A lone tryptophan sits in a loop of the target, C-factor from Elliptochloris bilobata, at a site that also takes in strands and helices. The sequence used here may be just one domain of the protein, and the binder is an 85-residue minibinder. All structures and outcomes below are computed, with nothing measured in a lab.

Target sequence: MAASQRLVTLTLDTSDEQSIKEAASKLEQTHPEGIDYLINVAGTADEKFQPALETDGADYIRVLTVNTVGPFLMIKAFVPLLRKKQTRTVVNVSSVDGSIATNRSGQYGEQAGMQLAYSCSKAALNMQTSVLANALKAEDFTVISMCPGWVQTAMGQRAADEGSQPELSVAESTAKQLALIRRLTPADSGKFFSAAEDKELPH

Starting binder: MRKNNVRINLLERPEDEDDEDSKHRERVIEVRDEDGEVVAVVAIAVKRYRDGETVWILVMPTGEPDPEELQEEVEEAEEELEEEL

Modelled complex:
Amino acid sequence: MAASQRLVTLTLDTSDEQSIKEAASKLEQTHPEGIDYLINVAGTADEKFQPALETDGADYIRVLTVNTVGPFLMIKAFVPLLRKKQTRTVVNVSSVDGSIATNRSGQYGEQAGMQLAYSCSKAALNMQTSVLANALKAEDFTVISMCPGWVQTAMGQRAADEGSQPELSVAESTAKQLALIRRLTPADSGKFFSAAEDKELPH
Amino acid sequence: MRKNNVRINLLERPEDEDDEDSKHRERVIEVRDEDGEVVAVVAIAVKRYRDGETVWILVMPTGEPDPEELQEEVEEAEEELEEEL
Repeated sequence: MAASQRLVTLTLDTSDEQSIKEAASKLEQTHPEGIDYLINVAGTADEKFQPALETDGADYIRVLTVNTVGPFLMIKAFVPLLRKKQTRTVVNVSSVDGSIATNRSGQYGEQAGMQLAYSCSKAALNMQTSVLANALKAEDFTVISMCPGWVQTAMGQRAADEGSQPELSVAESTAKQLALIRRLTPADSGKFFSAAEDKELPH
Repeated sequence: MRKNNVRINLLERPEDEDDEDSKHRERVIEVRDEDGEVVAVVAIAVKRYRDGETVWILVMPTGEPDPEELQEEVEEAEEELEEEL
């Protein structure tokens, strides 16, 4: 009964900058003291798991809009609220599929040529994270990207047949993500992490 | 509501890192729909200081959770964690 409003939901469309600005304005009215963290979790994938050259251009734009532009618009709208606190931490949930080094490594074989839009969107999110980390460094922001790990979801069924991988439940991944987020400092700004392995990943 | 449409599997982390005040508790909640499908996972941590507390809530949607049920589950879990401190 006491702290009955620790979780507040706001409606917004990450592809609609005006709706995001309105959500930020509403949050400022109810929480004028600001926020400590902004965690961009929303994401989507290619409509079909398919070879890179089968990618539909409209689907490519859609995936980039949600996975790359959306987090930027969120950060832009919410930085004023983050400035009111000292924590000033932004986390972009990304993917190892956005690692150029990993894609080039050969470890995924033919699957490295699949899901072009998703992979590009997460690589762009990693670069965006680095750029924003540098842009906000003087204000002691911490801006990082984070891969949740290979998680037991509907996706990845085919990849599971390619090799033996540890099974990570959504619950285990979420706990590891929170543990990583709680320990971040400005020295981490710009880095790309694996929450599952608790270590930095190559871009 | 006919029965709990939500099944919670609580995963607690051992208390093993004492940076400052040292006392905290963590909990993970799986929020499920009426069919038993997980529609969100929530990790909650509460750390108590002399002058107050900090609460972290990380929500990972995996489906379309009902916002009111999600809020109630999180509030209940937070209350339980605060009582354990």

## Mutant 1: E82→D

E82→D, in the binder's helix, leaves predicted binding about the same. The acidic side chain is one carbon shorter, but neither version docks convincingly, so there are no contacts to compare. The start remains the working design.

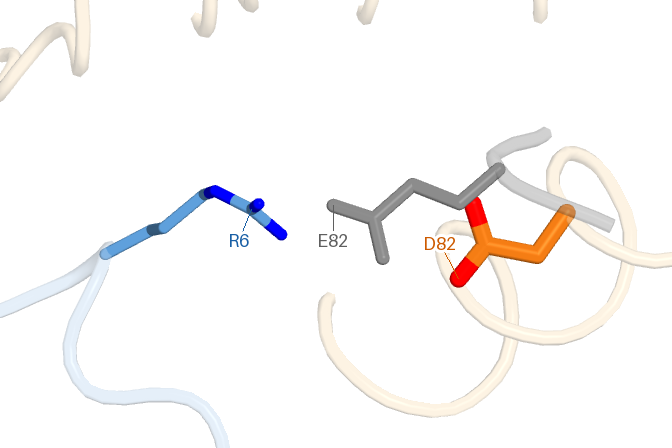
E82→D near target R6, with the old side chain in gray, the new one in orange and target residues in blue. Here and below, any dashes link polar atoms that lie close in one sampled model; a bond that most other predictions lack is treated as absent in the text.

## Mutant 2: E26→Q + A43→H

E26→Q + A43→H underperforms the working design in silico. The pair removes a charge from the binder's second strand and adds bulk to its third. With no reliable pose, the loss cannot be pinned on either.

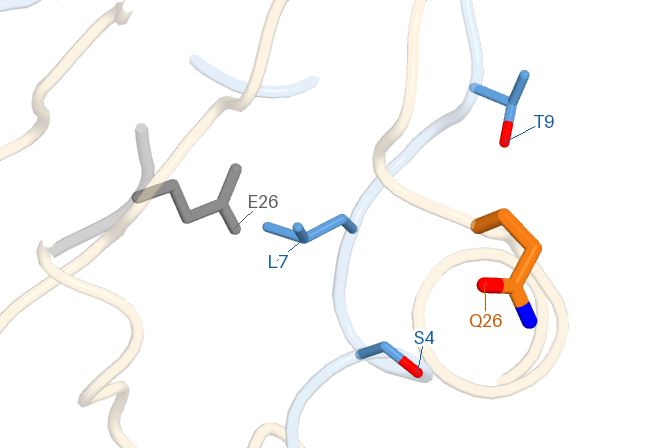
E26→Q with target S4, L7 and T9, the old binder overlaid on the new pose.

## Mutant 3: V28→K

V28→K is predicted to impair binding. A compact hydrophobic residue in the second strand becomes long and charged, though the docking is too uncertain to show why that hurts.

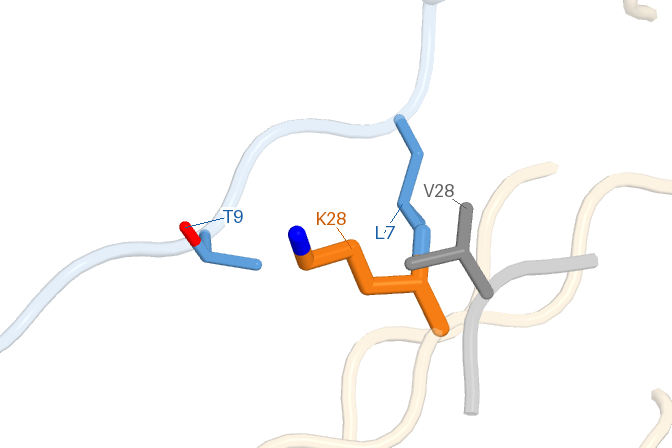
V28→K with target L7 and T9, the old binder overlaid on the new pose.

## Mutant 4: A43→V

A43→V is a predicted loss. Neither pose is dependable, but both mutants that enlarge this third-strand alanine fare worse, which suggests that room is limited.

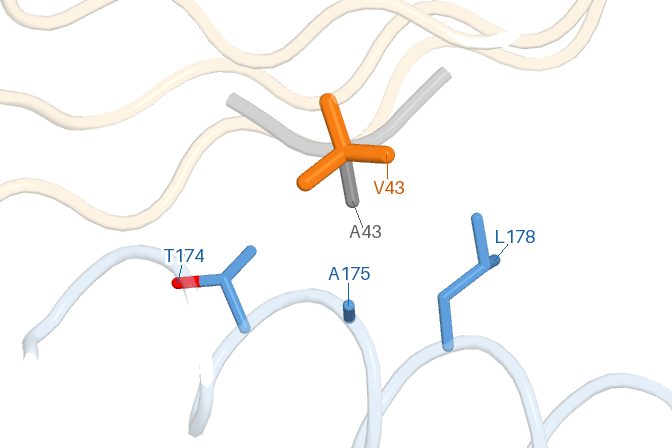
A43→V with target T174, A175 and L178.

## Mutant 5: L11→Q

L11→Q makes no appreciable difference in silico. Turning this loop residue polar leaves the binder's placement unresolved, and the start is still the working design.

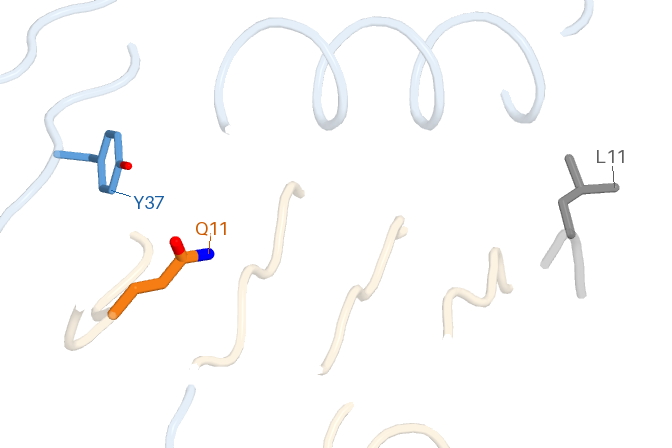
L11→Q with target Y37, the old binder overlaid on the new pose.

## Mutant 6: R7→Y

R7→Y brings a large predicted gain and enters the working design. The binder now adopts a definite pose, with this first-strand tyrosine resting against target T9. Tyrosine favors strands, so it may help the binder pair with the target's strand as well as offering a flat ring for packing.

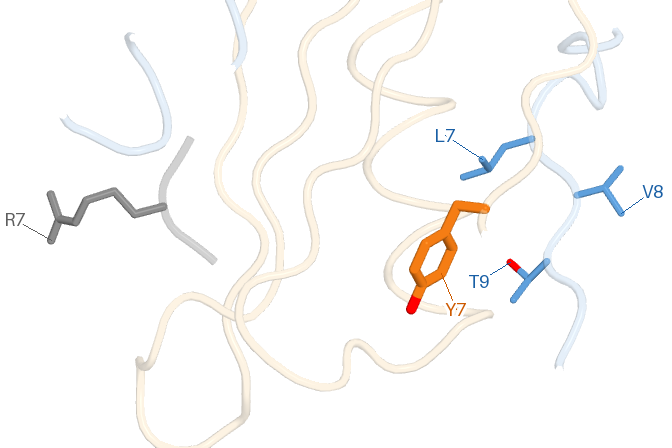
R7→Y with target L7, V8 and T9, the old binder overlaid on the new pose.

## Mutant 7: K3→Q

K3→Q underperforms in silico and is dropped. The loop lysine lies against target T11, whereas glutamine only grazes T11 and L12. A salt bridge between binder E53 and target R6 also disappears, so the cost may not be purely local.

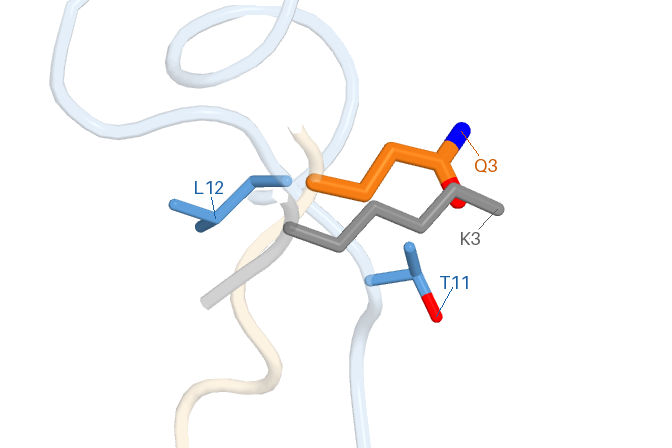
K3→Q with target T11 and L12.

## Mutant 8: H24→E

H24→E is predicted to improve binding and is carried forward. Histidine in the second strand hardly reaches target R182, while glutamate forms a salt bridge with it. An acid suits that neighbor, although the benefit could also come from removing histidine.

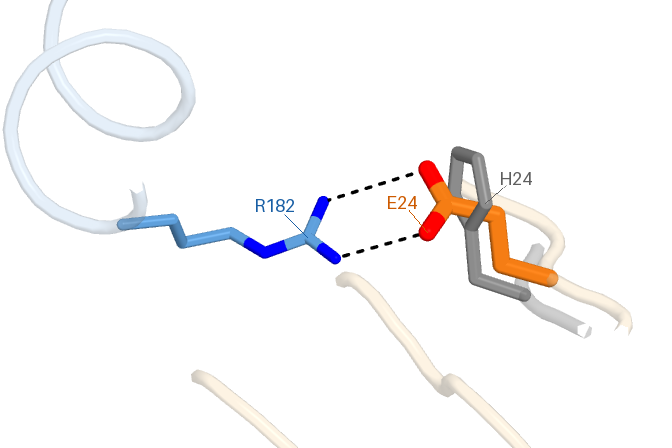
H24→E with target R182.

## Mutant 9: P67→V

With P67→V, predicted binding holds about level. Both residues sit against target T9 from the binder's helix, suggesting that either small nonpolar side chain will serve. Proline stays.

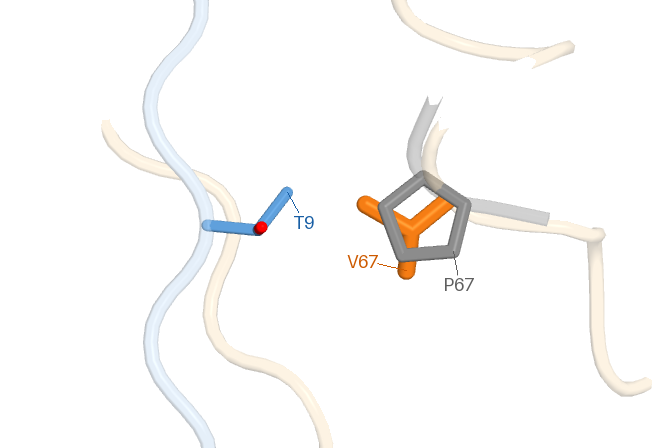
P67→V with target T9.

## Mutant 10: W56→P + M60→N

W56→P + M60→N causes a large predicted loss. In the working design's fourth strand, W56 hydrogen-bonds to target Y37 and nestles against Y37, L178 and R182, while binder M60 meets target V41. The mutant has no trustworthy pose. Proline may disrupt the strand and asparagine gives up hydrophobic surface, but their shares cannot be separated.

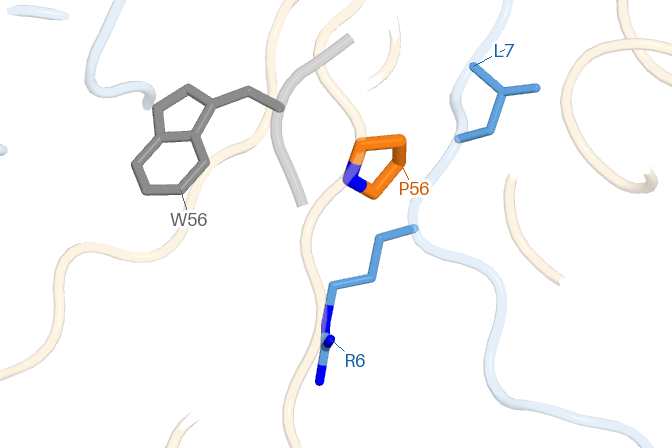
W56→P with target R6 and L7, the old binder overlaid on the new pose.

## Mutant 11: V59→L

V59→L underperforms by a wide margin in silico. The fourth-strand valine packs against target L7, which leucine only brushes. Binder V74 also loses its contact with L7, while binder E78 gains one with target R6. The longer, differently branched side chain probably upsets a close fit around L7.

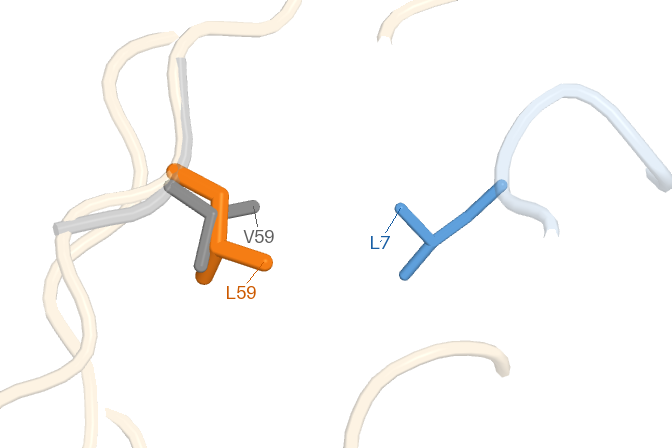
V59→L with target L7.

## Mutant 12: V6→G

V6→G is predicted to impair binding. This first-strand valine makes a backbone hydrogen bond with target L10 and packs against L12 and M74; glycine merely skims L10 and L12. Binder K3, N4 and N5 lose contacts too, although binder I8 picks up target F78. Lost side-chain packing and a more flexible backbone are likely causes.

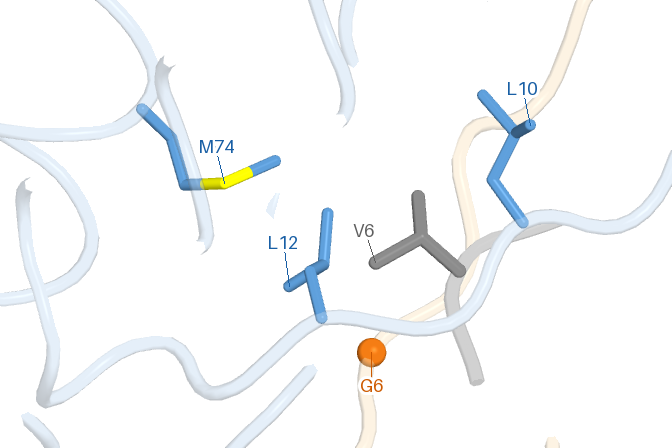
V6→G with target L10, L12 and M74.

## Mutant 13: Y7→Q + V41→L

Y7→Q + V41→L gives a predicted loss. Binder Y7 touches target L7, V8 and T9 only lightly in the working design, and glutamine holds no lasting contact. In the third strand, leucine keeps valine's contacts with target V170 and T174 but loses A171. The backbone bond from binder I8 to target V8 also goes, as does packing by binder K3 and N5. Strand pairing appears to loosen, but either mutation could be responsible.

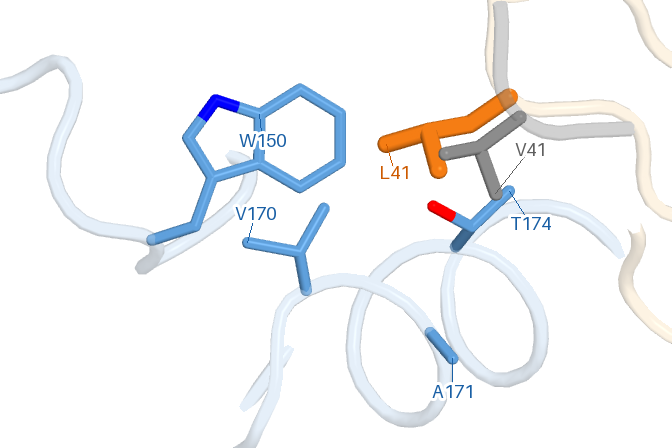
V41→L with target W150, V170, A171 and T174.

## Mutant 14: E24→V

E24→V roughly matches the working design in silico, and glutamate stays. The salt bridge to target R182 dwindles to a glancing contact, and binder L58 leaves target I181. The bridge therefore seems dispensable, and the earlier gain here may owe more to replacing histidine.

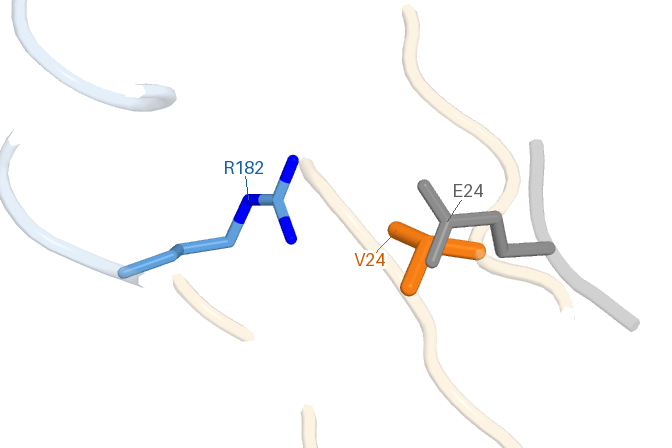
E24→V with target R182.

## Mutant 15: V6→L

Predicted binding is essentially unchanged by V6→L, which is not kept. Leucine still packs against target L12 and M74, although the backbone bond to target L10 is gone, along with contacts from binder K3 and A45. Set beside glycine, this suggests that the hydrophobic side chain matters most here.

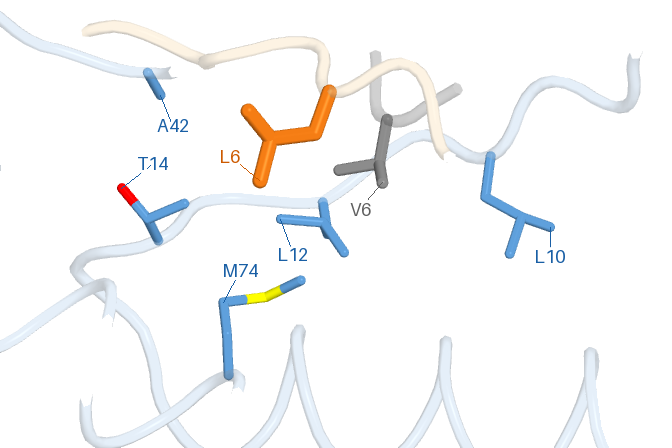
V6→L with target L10, L12, T14, A42 and M74.

## Mutant 16: L11→H + V55→F

L11→H + V55→F outperforms the working design in silico, and both mutations are kept. Histidine preserves the loop's packing against target D36 and Y37 but loses a backbone hydrogen bond to K85. In the fourth strand, phenylalanine lies against target R6, as valine does. Elsewhere, binder I8 gains a contact with target I35, and binder E82 forms a salt bridge with target R6. An aromatic face can suit arginine, but neither mutation can be credited alone.

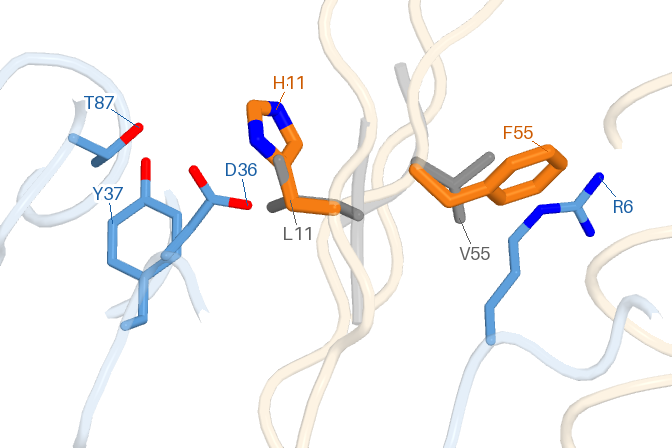
L11→H + V55→F with target R6, D36, Y37 and T87.

## The final design

Mutant 16 is the best overall. It carries R7→Y + L11→H + H24→E + V55→F, has a confidently modelled interface and far outperforms the start in silico.

Final binder: MRKNNVYINLHERPEDEDDEDSKERERVIEVRDEDGEVVAVVAIAVKRYRDGETFWILVMPTGEPDPEELQEEVEEAEEELEEEL

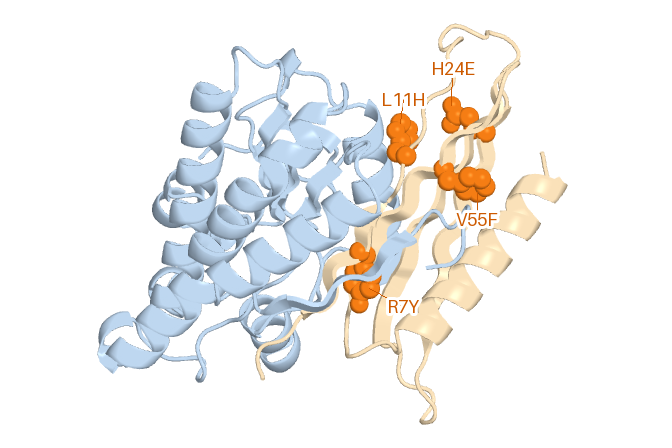
The final complex, with the target in pale blue, the binder in pale orange and side chains that differ from the start as orange spheres.

## What this target wants

The predictions favor a binder that pairs with the target's N-terminal strand. Binder N4, V6, I8 and L10 make backbone hydrogen bonds to target L12, L10, V8 and R6, respectively. Along this stretch of the binder, position 6 takes valine or leucine, position 7 does far better with tyrosine than arginine, and position 3 prefers lysine to glutamine.

They also favor closely fitted hydrophobic packing. Binder I57, V59, L70 and V74 gather around target L7. Small binder residues V28, V41 and A43 lie along the target helix from V170 to L178. Binder W56 spans target Y37, L178 and R182, and binder M60 reaches target V41 and the lone tryptophan, W150.

Acids and aromatic rings meet the target's arginines: binder E24, E26 and W56 at R182, and binder F55, E78 and E82 at R6. Not every salt bridge appears essential, since valine does about as well at binder position 24.

The predictions argue against glycine at binder position 6, lysine at 28, added bulk at 43 and, especially, leucine at 59 or the combination W56→P + M60→N.